The target is a DUF2384 domain-containing protein from Actinomycetes: MTNRTALESEQRPGLRAYEDSVRSTLPEVVTKLREILGVRLVAYIGNVKSTQPVATWASGQRSPGEVDADRLRLAFQIAGLLRERYSATTVQSWFKGMNPALGDIAPARVLRESDPVEVGTDLLAAAKSFAFVG

The starting binder is a nanobody: EVQLVESGGGVVQPGGSLRLSCAASGFDLRLYPMSWVRQAPGKGPEWVSSIGLASSRTLYADSVKGRFTISRDNSKNTLYLQMNSLRPEDTALYYCARDRGFGPDGRYSVSSQGTLVTVSS

Modelled complex:
């Protein structure tokens, strides 16, 4: 790819994470997200009580419901954005920790309990602030 | 069972103040961006203000900036709109809503019925 694409990514933080989230299949999203966040956190965000469904999503044997798939894609975009600056361990801590930018609610809880269409802007703003402002 | 119930409307003179309340039940107000919307007689809905998950994340229509303040009390699961320096053109039915879009282009998943605010001499 040309220097133009690299320059645009540097000038628009999180663009590569967004593009990856749109381009990847859901099994790819779940596989990569599990590597970053660990299977238990992925199960929590995907609104399942155990980790076995995560394996079936990663293999493509089953798919989560449409809303839960949206949650997982949003989580993948956020995790990818944060990974531009931070280790997987730090990214996991960000997802689990209470966040003042989210009203002192953990990002993982917002993802699990809210409609991703309604909260995506707040979550992404909080992630960008953590990665690129602070 | 998801409900938003507003109160605090009434008649007030120009220059006066009113505080509207919107109590949420069946969901946690902390988990959703919220908006106030108003509808003047014979007109369509007009977005007034939005608040994000963080209470410091707020946005106001130009017509109310500096006069109205959106806030929430998460311990009471209640959203507020403090309206100061009221003008006759603020006369409208005011309602609160869960906002999918945060700001003037919002789409409302749940809304209250509305409380009438009348600003007149």
């Amino acid at each position: 790819m040309t220097n133009r694409t690299a320059l645009e990514s540097e000038q628009r933080p999180g663009l590569r994470a967004y593009e990856d989230s749109v381009r990847s299949t859901l099994p790819e999203v779940v596989t990569k997200l599990r590597e970053i966040l660990g299977v238990r956190l992925v199960a929590y965000i995907g609104n399942v009580k155990s980790t076995q469904p995560v394996a079936t999503w990663a293999s493509g044997q089953r798919s989560p419901g449409e809303v839960d798939a949206d949650r997982l894609r949003l989580a993948f975009q956020i995790a990818g954005l944060l990974r531009e600056r931070y280790s997987a361990t730090t990214v996991q801590s960000w997802f689990k920790g209470m966040n003042p930018a989210l009203g002192d609610i953990a990002p993982a809880r917002v993802l699990r309990e809210s409609d991703p269409v309604e909260v995506g802007t707040d979550l992404l703003a909080a992630a960008k602030s953590f990665a690129f402002v602070g | 069972e998801v409900q938003l119930v507003e109160s605090g409307g009434g008649v007030v003179q120009p220059g006066g103040s009113l505080r509207l309340s919107c109590a949420a039940s069946g969901f946690d107000l902390r988990l959703y961006p919220m908006s106030w919307v108003r509808q003047a007689p014979g007109k369509g809905p007009e977005w007034v203000s939005s608040i994000g998950l963080a209470s410091s994340r707020t946005l106001y229509a130009d017509s109310v900036k500096g006069r109205f303040t959106i806030s929430r009390d998460n311990s009471k699961n209640t959203l507020y709109l403090q309206m100061n320096s009221l003008r006759p053109e603020d006369t409208a039915l005011y309602y609160c809503a869960r906002d999918r879009g945060f700001g003037p282009d919002g789409r409302y998943s749940v809304s209250s019925q509305g409380t009438l605010v009348t600003v007149s001499s």

The site combines a target loop, including Ala101, Leu102 and Ile105, with helical and loop residues from Arg109 to Ala125, among them the acidic Glu118 and Asp122. The binder's first recognition loop, CDR1, reaches target Ile105, Ser114, Asp115 and Glu118. Its CDR2 lies against target Ala101, Leu102, Val110 and Asp122, and its CDR3 meets Glu118. Numbering is sequential along each chain and follows no antibody scheme.

All structures and binding outcomes here come from computation, not from experiments. Each variant is built on, and compared with, the working design, meaning the best one so far.

What does P33K+L53T do? Binder Pro33 in CDR1 rests against target Glu118, while binder Leu53 in CDR2 touches target Leu102, Val110 and Asp122, with a backbone hydrogen bond to Asp122. The modelled interface deteriorates sharply. No reliable placement emerges, and the effects of losing a rigid proline and a hydrophobic leucine cannot be separated.

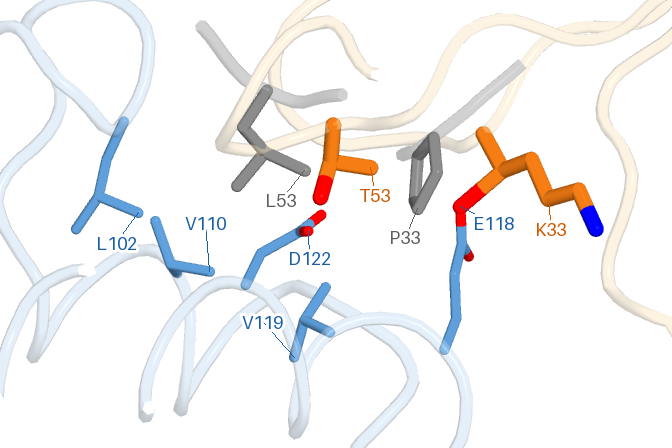
P33K+L53T near target Leu102, Val110, Glu118 and Asp122, with old side chains gray, new ones orange and target residues blue. The close-ups each come from a single predicted structure, whose polar contacts are dashed; a bond that most other predictions lack is treated as absent in the text.

How does P33H fare, changing only the proline that meets target Glu118? Predicted affinity is far lower. The binder's position becomes uncertain, perhaps because histidine is too bulky here or fails to hold the loop's shape.

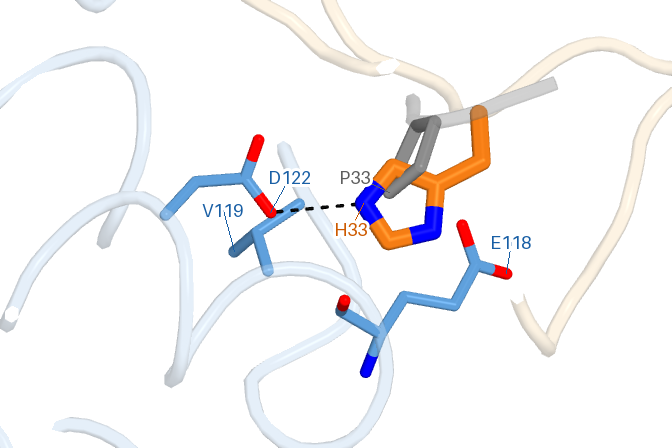
P33H beside target Glu118, Val119 and Asp122.

What about R30I? Binder Arg30 in CDR1 lies against target Ile105, near the like charge of target Arg109. The swap is predicted to diminish binding greatly, leaving no dependable contacts to inspect. Removing a repulsion looks attractive, but this position may need a long side chain with a water-friendly tip.

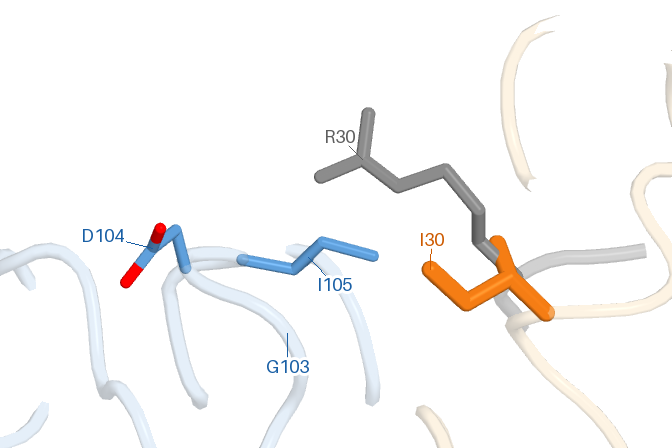
R30I beside target Gly103, Asp104 and Ile105.

What follows from L31F? Binder Leu31 in CDR1 touches target Ile105 and makes a backbone hydrogen bond to target Ser114. The modelled interface improves, and this becomes the working design. Phe31 keeps both contacts and also reaches target Arg109 and Glu113, probably because its broad ring covers more of their side chains. Elsewhere, binder Leu53 gains contact with target Val119, and binder Arg98 settles against target Glu118.

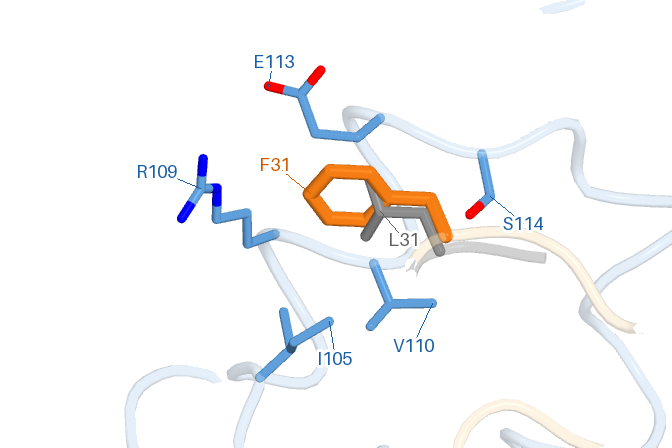
L31F among target Ile105, Arg109, Glu113 and Ser114.

Does A54S matter, where binder Ala54 in CDR2 sits against target Ala101? Predicted affinity is essentially unchanged, and alanine stays. Serine keeps the same contact, suggesting that a small hydroxyl fits but adds little. Binder Arg98 loses its close packing with target Glu118.

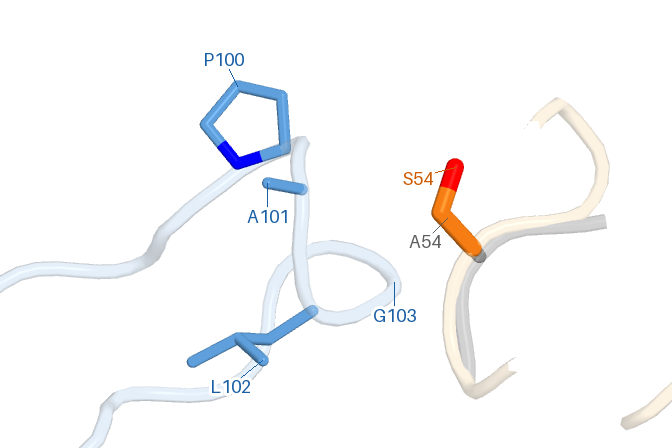
A54S beside the target loop from Pro100 to Gly103.

What happens with R100L, given that binder Arg100 lies along target Val117 and Glu118? The modelled interaction gets weaker. Leucine still touches Glu118 but no longer Val117. It is shorter and uncharged, which may suit this acidic stretch less well.

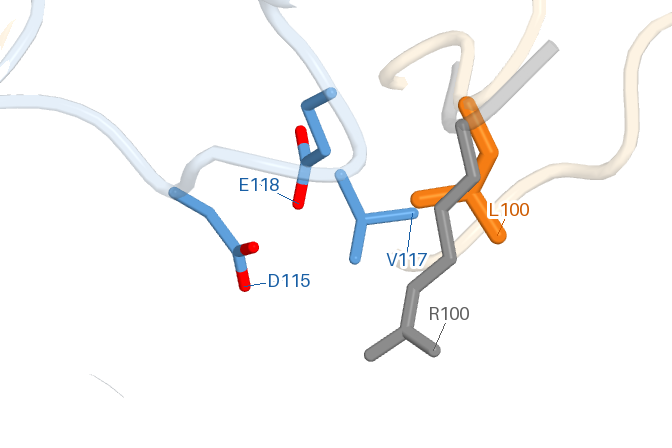
R100L near target Asp115, Val117 and Glu118.

How does A54I affect the spot where the binder's alanine meets target Ala101? The modelled interface deteriorates severely, and no trustworthy complex results. Since serine is tolerated, a likely cause is that branched isoleucine needs more room than the target loop allows.

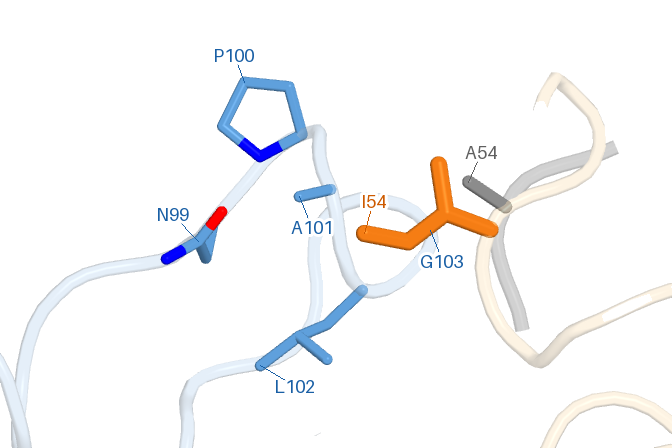
A54I laid onto the earlier design's pose, beside target Asn99 to Gly103.

What comes of D99Y+F102N? Binder Asp99 in CDR3 only grazes target Glu118, and binder Phe102 brushes target Thr121 and Asp122. The modelled interaction holds about level, and neither swap is kept. Tyr99 finds no steady partner, Asn102 skims target Val117, and binder Arg57 loses its packing against target Asp122. Both swapped side chains seem peripheral, though opposing effects could cancel.

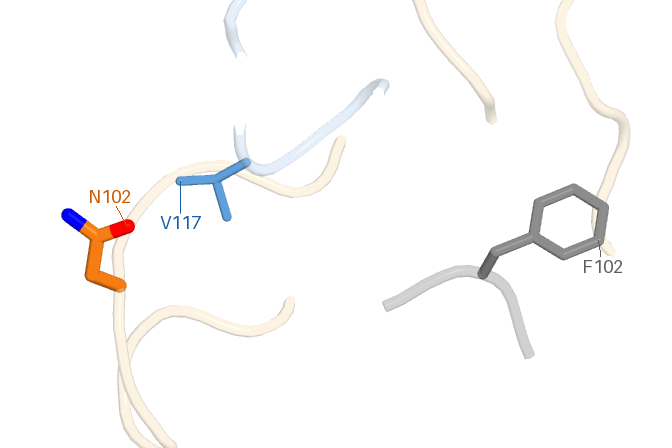
F102N near target Val117, with the old binder laid onto the new pose.

And P33G+A54S, replacing the binder residues that touch target Glu118 and Ala101, respectively? Predicted affinity is lower. Ser54 holds on to Ala101, but Gly33 leaves Glu118 and scarcely reaches target Asp122, while binder Arg57 and Arg98 lose packing contacts. Because A54S alone is neutral, suspicion falls on glycine, which offers less surface and more flexibility than proline.

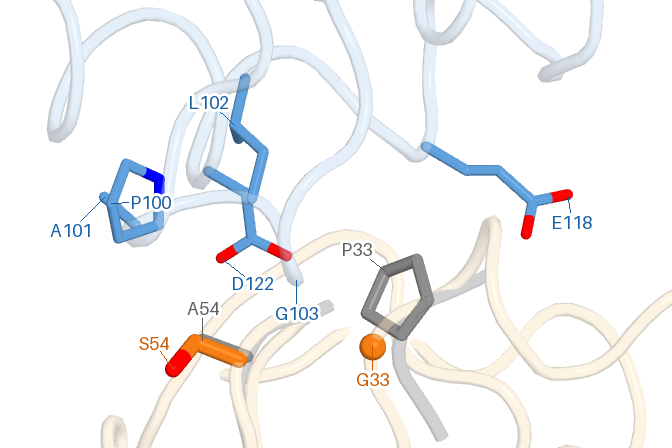
P33G+A54S with target Ala101, Glu118 and Asp122.

What is the effect of A54I+R98K? Binder Ala54 contacts target Ala101, and binder Arg98 in CDR3 both presses against target Glu118 and forms a salt bridge with it. The modelled interaction gets much weaker, with no settled arrangement. A54I alone already has a large cost, so this says little about the lysine.

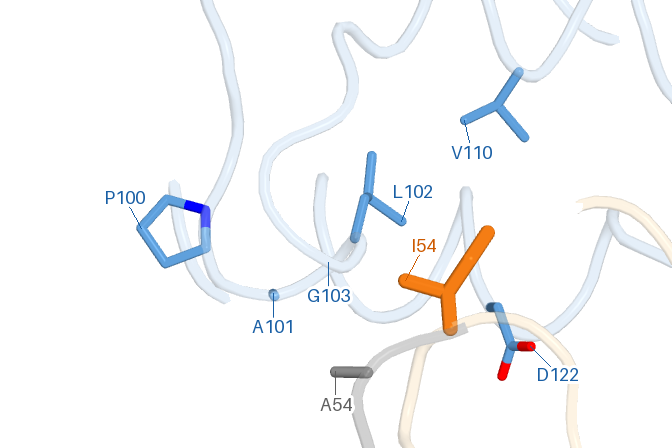
A54I near target Ala101, Leu102, Val110 and Asp122.

Where does P33H+R100Y lead? Both original binder residues touch target Glu118, and Arg100 also meets target Val117. The pair is predicted to diminish binding steeply, and its contacts cannot be assigned reliably. P33H could account for this by itself, leaving tyrosine's effect unknown.

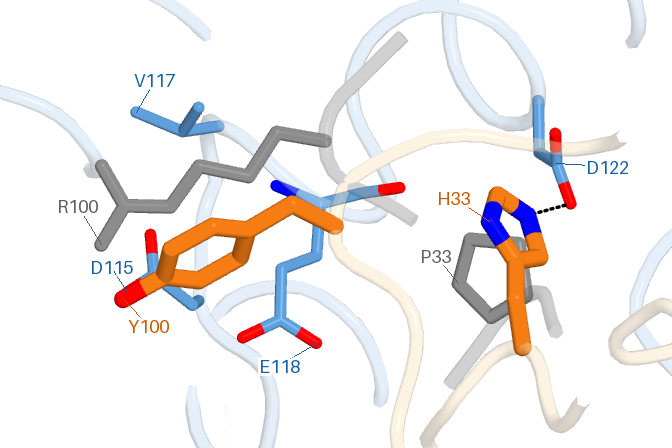
P33H+R100Y with target Asp115, Val117, Glu118 and Asp122.

What if R100T alone replaces the binder arginine beside target Val117 and Glu118? Predicted affinity is much lower, and the binder finds no convincing placement. Threonine lacks the charge, as leucine does, and is shorter still, which may explain the larger loss.

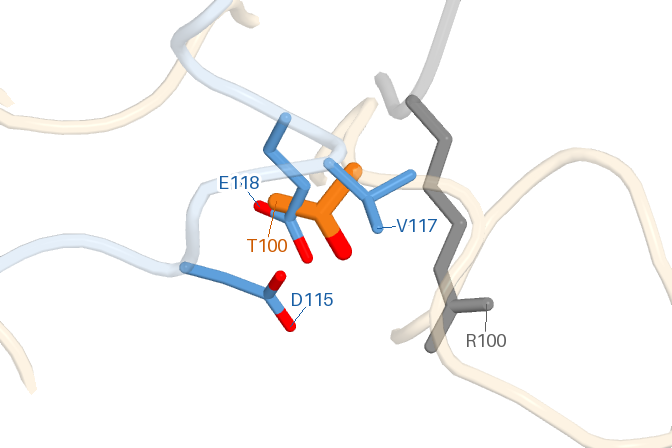
R100T laid onto the earlier design's pose, near target Asp115, Val117 and Glu118.

How does R100L+F102H compare? Binder Arg100 contacts target Val117 and Glu118, while binder Phe102 only brushes target Thr121 and Asp122. The modelled interface deteriorates drastically, leaving the geometry unresolved. The loss exceeds that of R100L alone, so histidine appears to add a cost in this setting, one that Phe102's faint contacts do not explain.

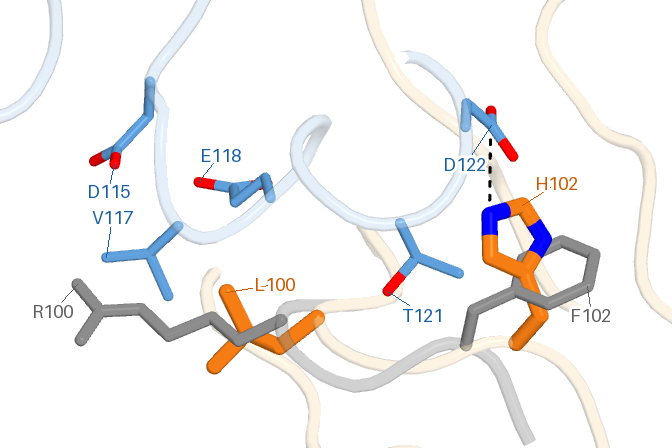
R100L+F102H near target Val117, Glu118, Thr121 and Asp122.

What does R98M do at the binder arginine that forms a salt bridge with target Glu118? The modelled interaction gets far weaker, and no clear binding mode remains. Methionine is long but neutral, so the charge pairing is probably what is missed.

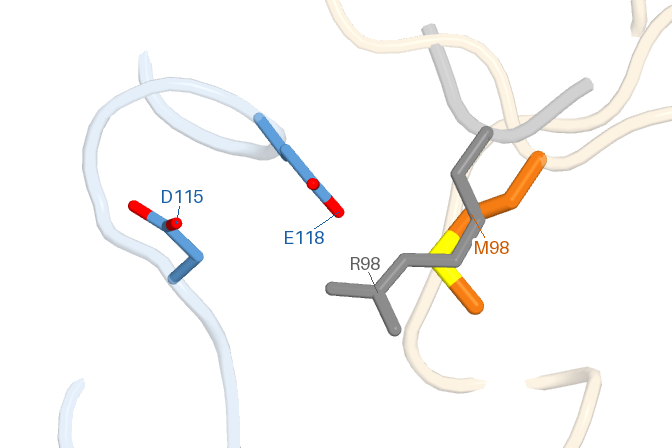
R98M beside target Asp115 and Glu118.

And A54V, at the binder alanine facing target Ala101? A large drop in affinity is predicted, with the binder's placement in doubt. Valine, like isoleucine, branches close to the backbone, which supports the idea of a cramped space.

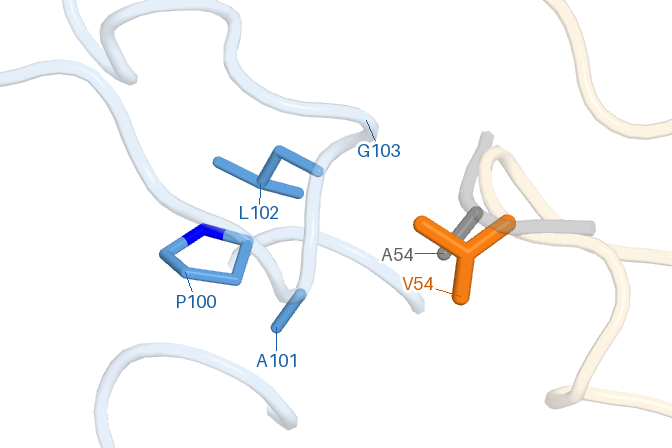
A54V beside target Pro100, Ala101, Leu102 and Gly103.

How does F31S turn out? Binder Phe31 covers target Ile105, Arg109 and Glu113 and has a backbone hydrogen bond with target Ser114. This swap is predicted to diminish binding heavily, and yields no dependable structure. Serine could in principle keep a backbone bond, so the missing nonpolar surface is the likelier cause.

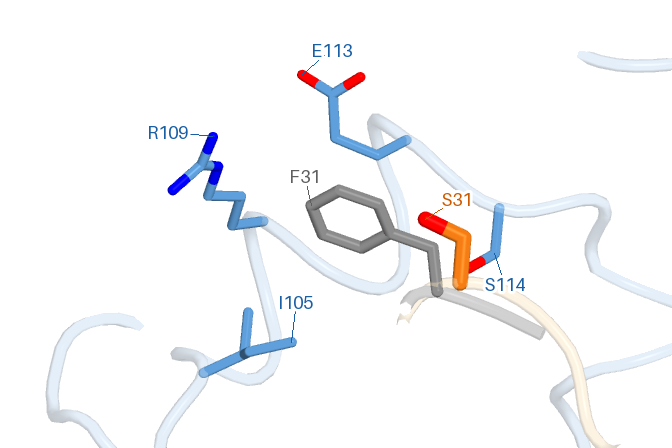
F31S laid onto the earlier design's pose, among target Ile105, Arg109, Glu113 and Ser114.

What results from R30K+R100K? Binder Arg30 touches target Ile105 near target Arg109, and binder Arg100 touches target Val117 and Glu118. Predicted affinity is higher, and both swaps join the working design. Lys30 keeps Ile105 and remains near Arg109, while Lys100 keeps only Val117. Lysine preserves positive charge and much of arginine's reach, which may be why it fits. The contacts do not explain the gain, however, and neither swap can be credited alone.

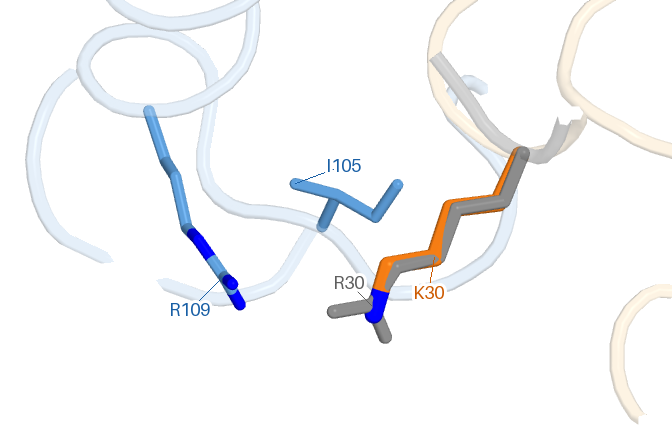
R30K beside target Ile105 and Arg109.

What does D99P bring, where binder Asp99 in CDR3 hardly meets target Glu118? It is predicted to boost binding, and is carried forward. Proline itself still only grazes Glu118, but binder Phe102 gains a backbone hydrogen bond to target Thr121, and binder Lys100 comes off target Val117. Proline may steady a favorable loop shape, and removing a negative charge near an acidic surface may contribute.

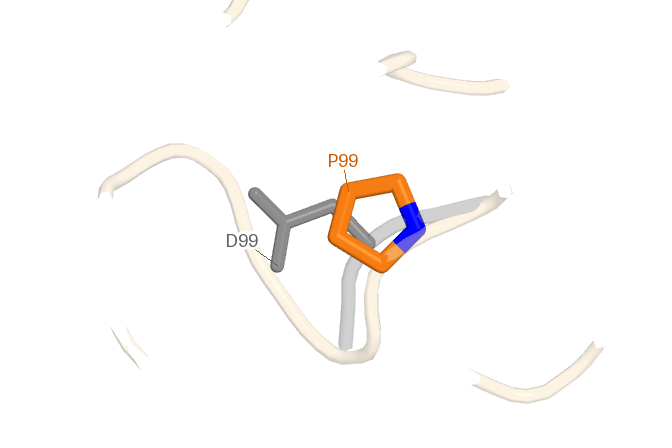
D99P, with no target residue close enough to be drawn.

The best design overall carries R30K+L31F+D99P+R100K, and its confidently modelled interface is far better than the starting one: EVQLVESGGGVVQPGGSLRLSCAASGFDLKFYPMSWVRQAPGKGPEWVSSIGLASSRTLYADSVKGRFTISRDNSKNTLYLQMNSLRPEDTALYYCARPKGFGPDGRYSVSSQGTLVTVSS

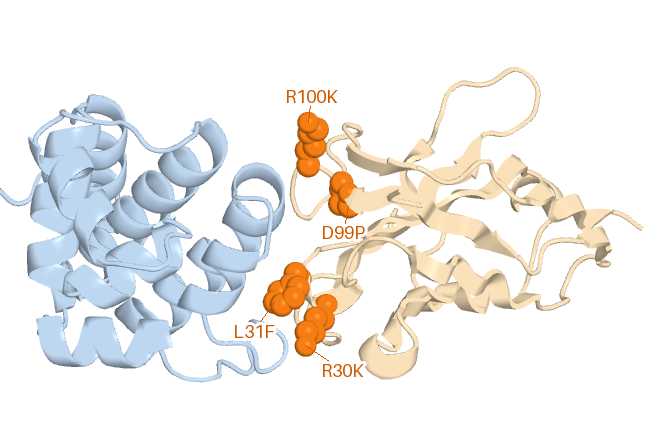
The whole final complex, with the target pale blue, the binder pale orange and side chains that differ from the start as orange spheres.

Against this target, the predictions favor a binder that pairs positive charges with the acidic helix and lays nonpolar surface beside it. Binder Arg57 forms a salt bridge with target Asp122, and binder Arg98 forms one with target Glu118, which binder Tyr32, Pro33 and Ser109 also contact. An aromatic ring at binder position 31 covers target Ile105, Arg109 and Glu113, while binder Leu53 fits against target Leu102, Val110 and Val119.

Around these contacts, the predictions favor a binder with prolines at 33 and 99, a small residue such as alanine or serine at 54, and long, positive side chains at 30 and 100, where the lysine pair does best. They argue against branched side chains at 54, histidine and probably glycine at 33, a small polar residue at 31, and neutral replacements at 30, 98 or 100.